An antibody Fv against a Sulfobacillus RelE/ParE family toxin

The starting design is an antibody Fv modelled against strands, loops and nearby helical residues of its target, a RelE/ParE family toxin from a Sulfobacillus type II toxin-antitoxin system. Every structure and outcome here is computed, without experimental confirmation.

Target: MSRIRFARRALQDLWDYDRWRGHPNQGWDPVAFLLRQTISVYLERFPTYDELPFRALTIWDEPHGRLLDIELKRVLIAFRGKRFRVYVGPGVDPAELLVWRIRHPRQRPIEE

Starting design: VH: EVQLLESGGGLVQPGGSLRLSCAASGFTFSKDSMSWVRQAPGKGLEWVSAINGKTGKTYYADSVKGRFTISRDNSKNTLYLQMNSLRAEDTAVYYCAKHTFLFDYWGQGTLVTVSS VL: DIQMTQSPSSLSASVGDRVTITCRASQSILFGVNWYQQKPGKAPKLLIYADFFLVSGVPSRFSGSGSGTDFTLTISSLQPEDFATYYCQQNGSNAPLTFGQGTKVEIK

The predicted pose of the binder on its target:
Amino acid sequence: MSRIRFARRALQDLWDYDRWRGHPNQGWDPVAFLLRQTISVYLERFPTYDELPFRALTIWDEPHGRLLDIELKRVLIAFRGKRFRVYVGPGVDPAELLVWRIRHPRQRPIEE
Amino acid sequence: EVQLLESGGGLVQPGGSLRLSCAASGFTFSKDSMSWVRQAPGKGLEWVSAINGKTGKTYYADSVKGRFTISRDNSKNTLYLQMNSLRAEDTAVYYCAKHTFLFDYWGQGTLVTVSS
Amino acid sequence: DIQMTQSPSSLSASVGDRVTITCRASQSILFGVNWYQQKPGKAPKLLIYADFFLVSGVPSRFSGSGSGTDFTLTISSLQPEDFATYYCQQNGSNAPLTFGQGTKVEIK
Repeated sequence: MSRIRFARRALQDLWDYDRWRGHPNQGWDPVAFLLRQTISVYLERFPTYDELPFRALTIWDEPHGRLLDIELKRVLIAFRGKRFRVYVGPGVDPAELLVWRIRHPRQRPIEE
Repeated sequence: EVQLLESGGGLVQPGGSLRLSCAASGFTFSKDSMSWVRQAPGKGLEWVSAINGKTGKTYYADSVKGRFTISRDNSKNTLYLQMNSLRAEDTAVYYCAKHTFLFDYWGQGTLVTVSS
Repeated sequence: DIQMTQSPSSLSASVGDRVTITCRASQSILFGVNWYQQKPGKAPKLLIYADFFLVSGVPSRFSGSGSGTDFTLTISSLQPEDFATYYCQQNGSNAPLTFGQGTKVEIK
């Protein structure tokens, strides 16, 4: 069982990225799968959430507004010449890492 | 290990006041958000109040606004709920709960009975 | 406010039955749904977080799923220790942090 886990919304972000790229008519573009794999390989380098060398940032949830501040680490991951913003929190087990959001550099920031 | 221990419950008459305490250990108290959640006898869970750990901003359910005040003392790692103008419908077990990036830990609860 | 509508309010089942409990959010939820088990006189116990991740030590017969605003807790083969009340909860930055009304699972 992988300690790098993708929340439902992060999986949707990957799928939305494939669609946003304007897929060729010939079927699946595996770029989102490769991006997911790149994220997993990078995050596996760090045994725990605390060891991720990124500051925790307050996350703005545009559709829902915000009453309680949520903090996630924004990990910058290079993939095919782009720096994706990958928002990571701890699991119930601190060795588990949850990817909550994956944002292309042209997408609006979700942090303050 | 996260541990939460509520105290301060008891029997009180309508219109009275009580202050609940929640002693916390095993996490960075000043950064994590905390809530009070109550459960009337035989009923479901009802969120009551929350305090944001980082900003200190407070939030209340409509049923308790103006009557209850959530606060904390970071030097004592203790969460408080000041309950004023108590009503019979406030009778419940009161739990404190911790919010760590969407994960809740619960105390054992303390019973508040509002009865004449 | 996000309301969580849970169904059924109660059900009767036998050991070995497959049990399904549903929860519907009034709007989309960023950080998903948690599921809790509560036995009489005890605090709620977290079973599942972020729709489908089991807490360590929770039996694999428990599973969660979610799509849009609809969320499901399933017990694949009910055991005697599973007779309890189950709550869903929206888990996010929005207040109030709302719970479903609960589902009591009783022995048939």

Numbering is sequential along each chain, and binder residues are marked VH or VL. VH F101 and L102 and VL F31 and A50 cover a hydrophobic patch formed by target I70, L72, P90 and W100. Beside it, VL Y49 rests on target V92 and L98. VL D51, F52 and F71 gather around target R8, and VL F53 lies against target R5. Elsewhere, VL L30 meets target D61, and VH K54 pairs with target E71. Each mutant is made from the best design so far, the incumbent, and compared with it.

With VH K54R/VL N94L, the binder is predicted to perform about like the incumbent. Arginine keeps the lysine's salt bridge to target E71. VL N94 only grazes target L67, whereas the leucine lies against target D69, and VL S93 loses its packing on target I70. The trade brings no clear gain, so the starting design stays.

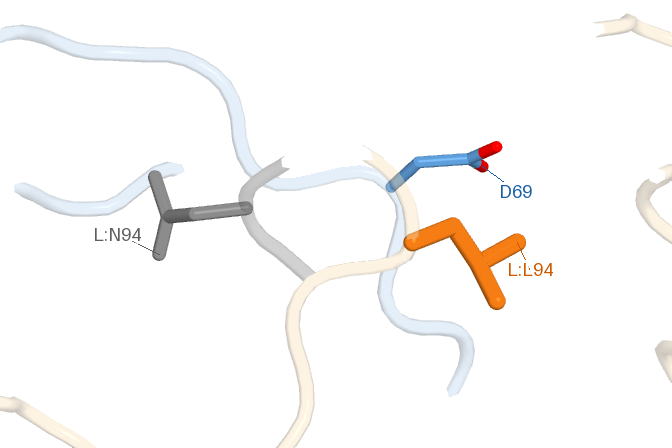
VL N94L beside target D69, with the old binder laid onto the new pose, the old side chain gray, the new one orange and the target blue. Dashes in these pictures mark polar contacts in a single prediction; some don't hold up in repeat predictions, and the text doesn't count them.

If VL L54D is introduced, predicted binding falls sharply. The leucine hardly reaches target R5, so direct contacts do not explain why the mutant has no reliable pose. A charge here may disturb the loop that presents VL D51, F52 and F53. The change is dropped.

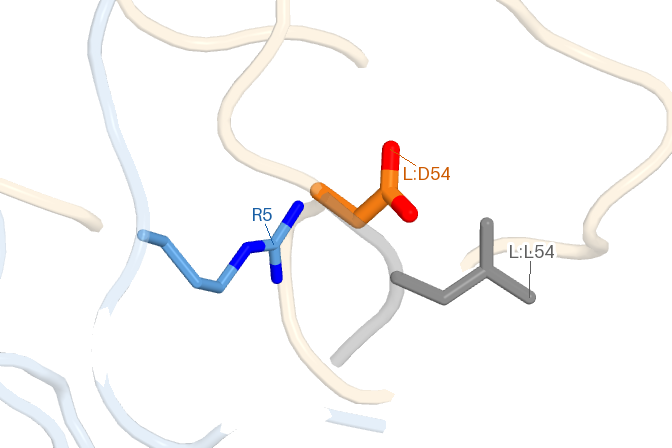
VL L54D near target R5.

Mutant VL F53W is modelled as a weaker binder and is set aside. Phenylalanine lies against target R5, while tryptophan leaves the complex uncertain. Both are aromatic, which suggests that ring size or shape matters here.

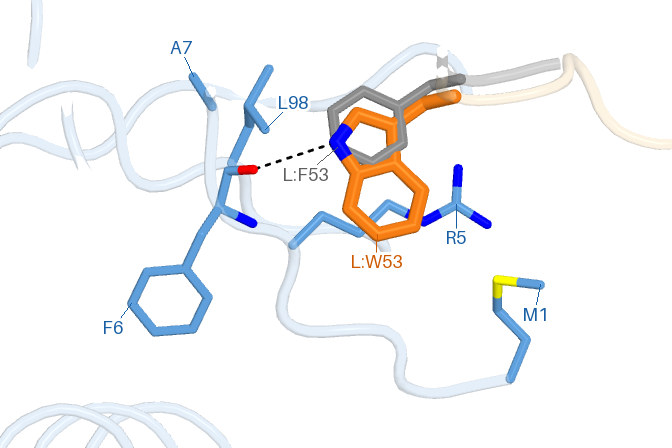
VL F53W with target R5, F6, A7 and L98.

With VL L30I, the binder roughly matches the incumbent in prediction. Isoleucine keeps the contact with target D61 and adds target P63. VL F31 gains target L72, while VL S93 loses target I70. Rearranging nonpolar contacts does not necessarily help, and the leucine stays.

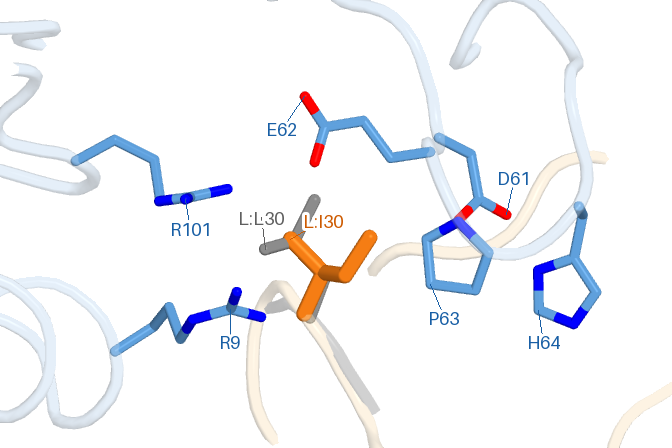
VL L30I with target D61, P63 and H64.

If VL S28P/A50D/D51I is introduced, the expected result is severe impairment, and the mutant is rejected. Originally VL S28 skims target H64, VL A50 sits on target W100, and VL D51 forms a salt bridge with target R8. No dependable pose remains. Putting a charge against tryptophan and removing arginine's partner are both plausible costs, but neither can be separated from the proline's effect.

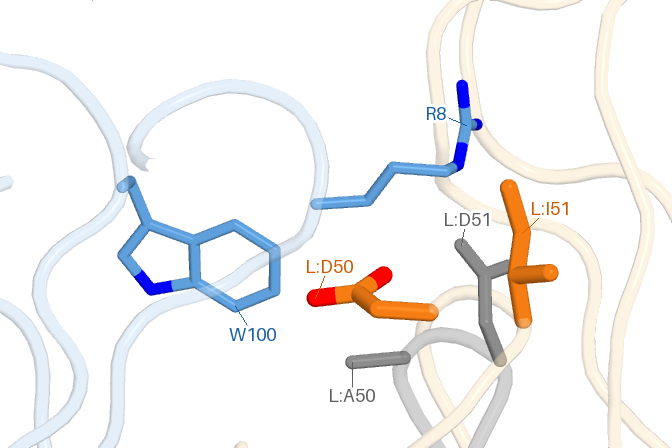
VL A50D/D51I laid onto the earlier pose, with target R8 and W100.

Mutant VL Y49N is computed to be a far poorer binder. This framework tyrosine covers target V92 and L98 and hydrogen-bonds to target E96. Asparagine is probably too short and polar to do both jobs, and the Fv can no longer be placed with confidence. The tyrosine is retained.

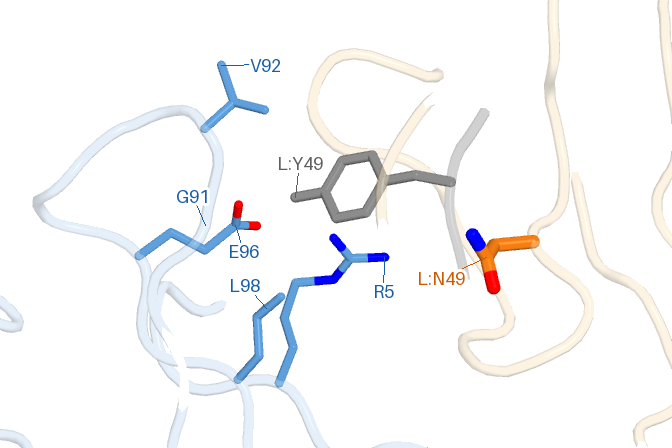
VL Y49N with target V92, E96 and L98.

With VL F52T/L97P, the binder is predicted to fall far below the incumbent, and neither change is kept. Threonine removes the ring that lies against target R8. VL L97 has no stable target contact, but proline could distort its loop. Either might account for the mutant's lack of a settled pose.

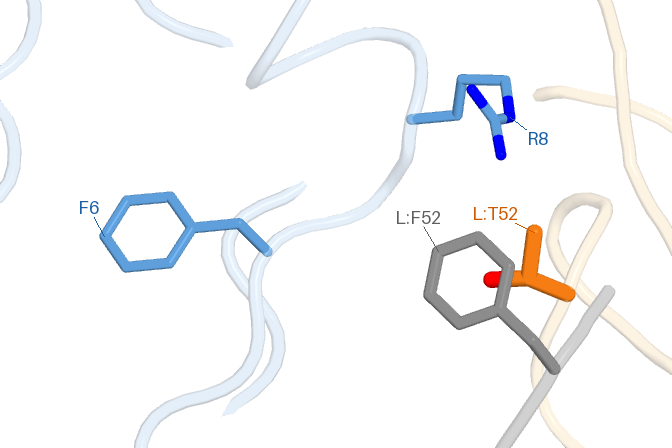
VL F52T with target F6 and R8.

If VH F101H/VH F103Q/VL L30Y is introduced, modelled binding is greatly impaired, so the incumbent stands. Before the changes, VH F101 covers target I70, L72 and P90, VH F103 brushes target V92, and VL L30 meets target D61. Afterwards there is no trustworthy pose. More polar side chains probably suit the hydrophobic patch poorly, though the bulky tyrosine may contribute.

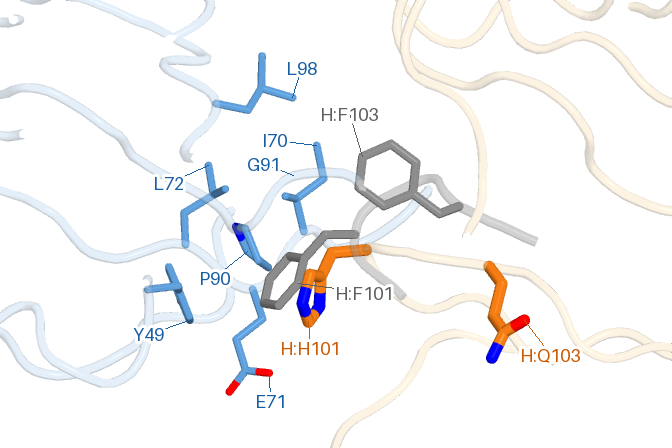
VH F101H/F103Q with target I70, L72, P90 and L98.

Mutant VH D104N/VL L30S/VL N94L is predicted to be an improved binder and becomes the incumbent. VL S30 hydrogen-bonds to target D61 where leucine only packed, and a hydroxyl is a natural partner for a carboxylate. VH N104 lightly touches target V92, where the aspartate had no steady contact. VL L94 makes no lasting contact here, and VL S93 loses its packing on target I70. The hydrogen bond is an attractive explanation, but no mutant isolates it.

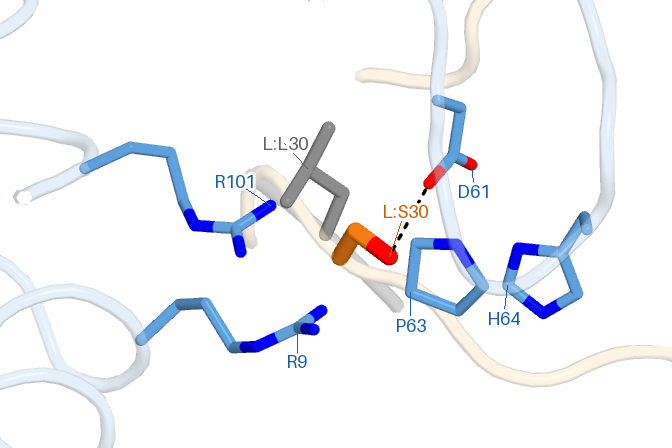
VL L30S with target R9, D61 and H64.

With VL F31V/V55T/S93Y, the binder is expected to underperform the incumbent and is discarded. VL F31 spans target L68, I70, L72 and W100, but valine keeps only L68 and W100. Threonine at VL 55 loosens the contact with target V92. VL Y93 packs against target D61, R66 and L68, well beyond the serine's light touch, and hydrogen-bonds to D61, while VL Y49 gains a bond to target R5. The lost hydrophobic coverage appears to outweigh these additions.

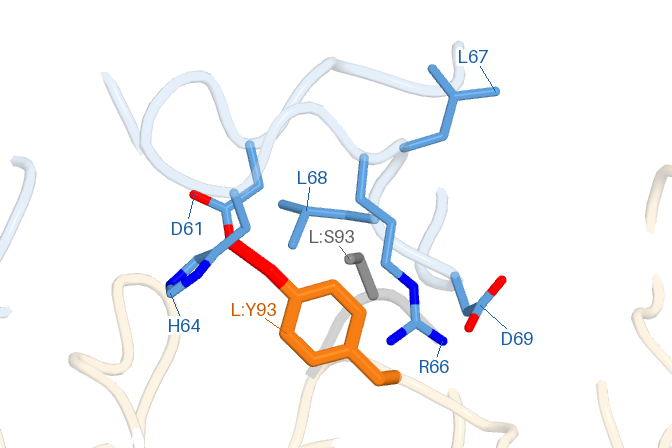
VL S93Y with target D61, R66 and L68.

If VH N52D/VL F53L is introduced, predicted binding weakens, and the pair is dropped. VH 52 loses its faint contact with target D69, possibly through repulsion between aspartates. Leucine at VL 53 still meets target R5 and L98 but gives up the phenylalanine's contact with target F6. New hydrogen bonds from VL S30 to target H64 and from the VL L54 backbone to target R5 evidently do not compensate, nor does VL S67 packing on target R8.

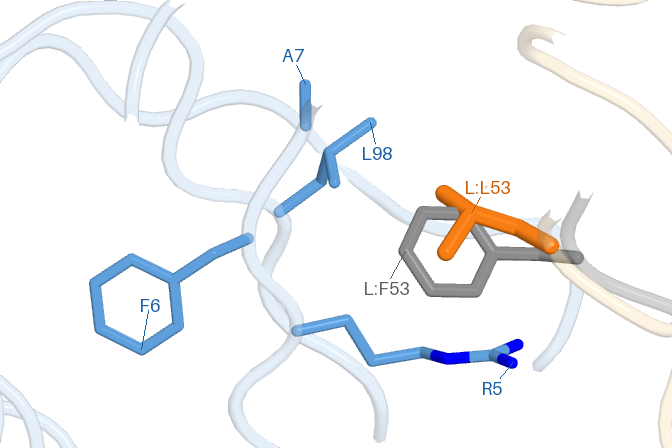
VL F53L with target R5, F6 and L98.

Mutant VL Y49M/F53E/S93L is modelled as a badly compromised binder and is not kept. It removes the rings facing target V92, L98, R5 and F6, along with the hydroxyl that bonds to target E96, and yields no convincing pose. VL S93 only grazes target R66 and L68, so the aromatic losses are the likelier cause.

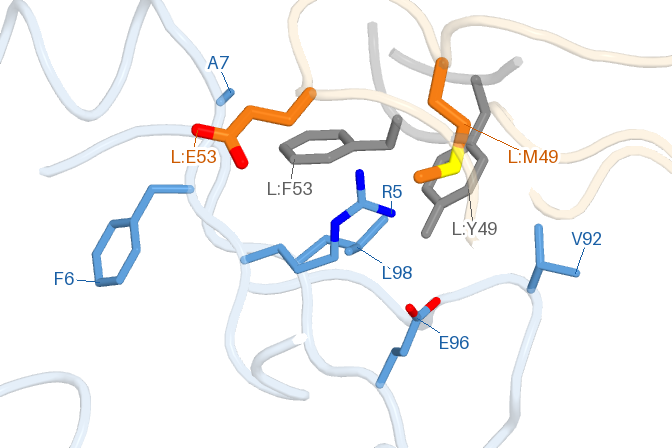
VL Y49M/F53E with target R5, F6, V92, E96 and L98.

With VL F53E alone, the binder again falls far short of the incumbent in prediction. Glutamate forms a salt bridge with target R5, touches target A7 and hydrogen-bonds to the backbone of target R8, but the packing on target F6 and L98 disappears. The pose shifts, bringing VH L102 to target I70 and the VL S30 backbone to target R9. It also breaks the bonds from VL Y49 to target E96, VL D51 to target R8, and the VL S28 backbone to target H64. A sensible local charge pair seems to come at the expense of the wider interface, so phenylalanine stays.

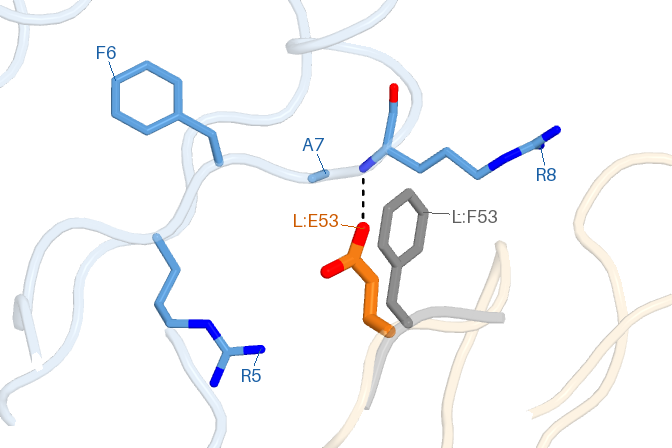
VL F53E with target R5, F6, A7 and R8, the old binder laid onto the new pose.

If VH K54R is introduced, computed binding improves, and this mutant becomes the incumbent. In its parent, the lysine touches target E71 without a salt bridge. Arginine's longer reach and broad guanidinium group likely explain how it restores that bridge and hydrogen-bonds to target T58. The same change brought no gain alongside VL N94L in the starting design, perhaps because lysine already made the bridge there.

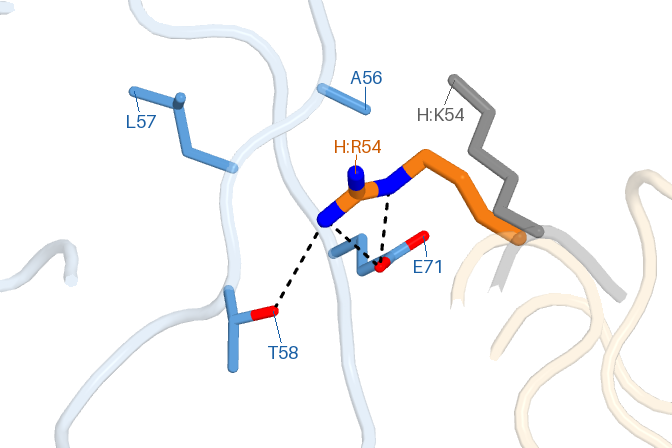
VH K54R with target T58 and E71.

Mutant VL S30V/G32A/A50S is predicted to be a much weaker binder, and none of its changes is kept. In the incumbent, VL S30 hydrogen-bonds to target D61, VL G32 just reaches target R8, and VL A50 rests on target W100. The mutant has no reliable pose. Valine lacks the hydroxyl for that hydrogen bond, alanine may crowd or stiffen the loop where glycine sat, and serine puts a polar group against the tryptophan. Any of these could contribute, and their effects cannot be told apart.

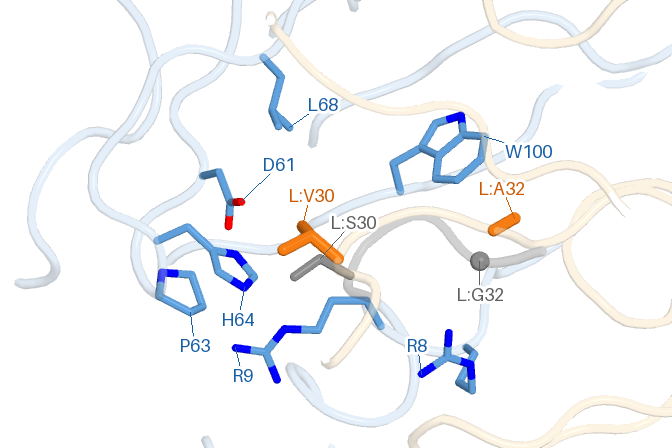
VL S30V/G32A with target R8, D61, H64 and W100.

With VL G92Y/S93G, the binder is predicted to outperform the incumbent and takes its place. VL G92 scarcely reaches the target, whereas tyrosine both packs against and hydrogen-bonds to target D61, H64 and R66. VL G93 makes only glancing contact, as the serine did, and may give the loop freedom to place the ring. VH Y59 also gains a hydrogen bond to target D69, and VH Y105 to the backbone of target V92. The new tyrosine looks important, but the two changes are only tested together.

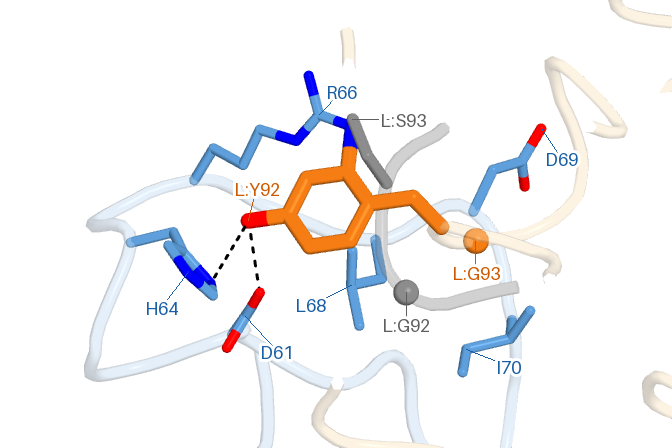
VL G92Y/S93G with target D61, H64, R66 and L68.

This incumbent is the best design overall, carrying VH K54R/D104N and VL L30S/G92Y/S93G/N94L. It is predicted to bind far better than the starting design, with a confidently modelled interface.

Final design: VH: EVQLLESGGGLVQPGGSLRLSCAASGFTFSKDSMSWVRQAPGKGLEWVSAINGRTGKTYYADSVKGRFTISRDNSKNTLYLQMNSLRAEDTAVYYCAKHTFLFNYWGQGTLVTVSS VL: DIQMTQSPSSLSASVGDRVTITCRASQSISFGVNWYQQKPGKAPKLLIYADFFLVSGVPSRFSGSGSGTDFTLTISSLQPEDFATYYCQQNYGLAPLTFGQGTKVEIK

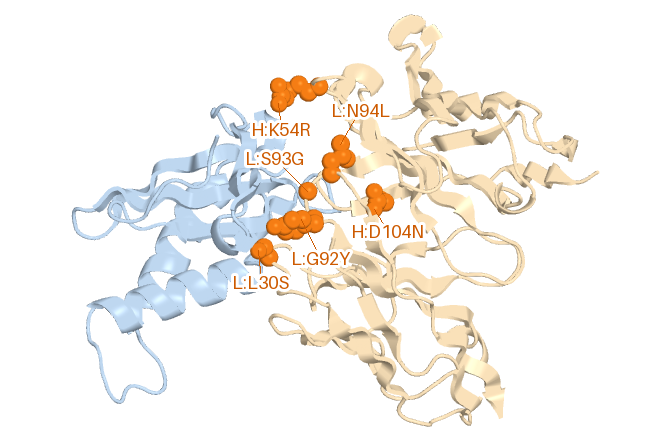
The final complex, with the target pale blue, the binder pale orange and the side chains that differ from the start as orange spheres.

The predictions favor an aromatic core, with VH F101 and F103 and VL F31 over the hydrophobic surface around target I70, L98 and W100, and small VL A50 beside the tryptophan. They favor tyrosine at VL 49, to cover target V92 and L98 while bonding to E96, and phenylalanine at VL 53 against target R5 and F6. Target R8 appears best served by acidic VL D51 with VL F52 and F71 alongside. Of these preferences, only those at VL 49 and 53 rest on single changes.

Around that core, the predictions favor hydrogen-bonding side chains: arginine at VH 54 for target E71, serine at VL 30 for target D61, and tyrosine at VL 92, next to a glycine, for target D61, H64 and R66. They disfavor shrinking the core rings or making them polar, enlarging VL F53, placing aspartate at VL 54, and giving up established aromatic packing to gain a salt bridge.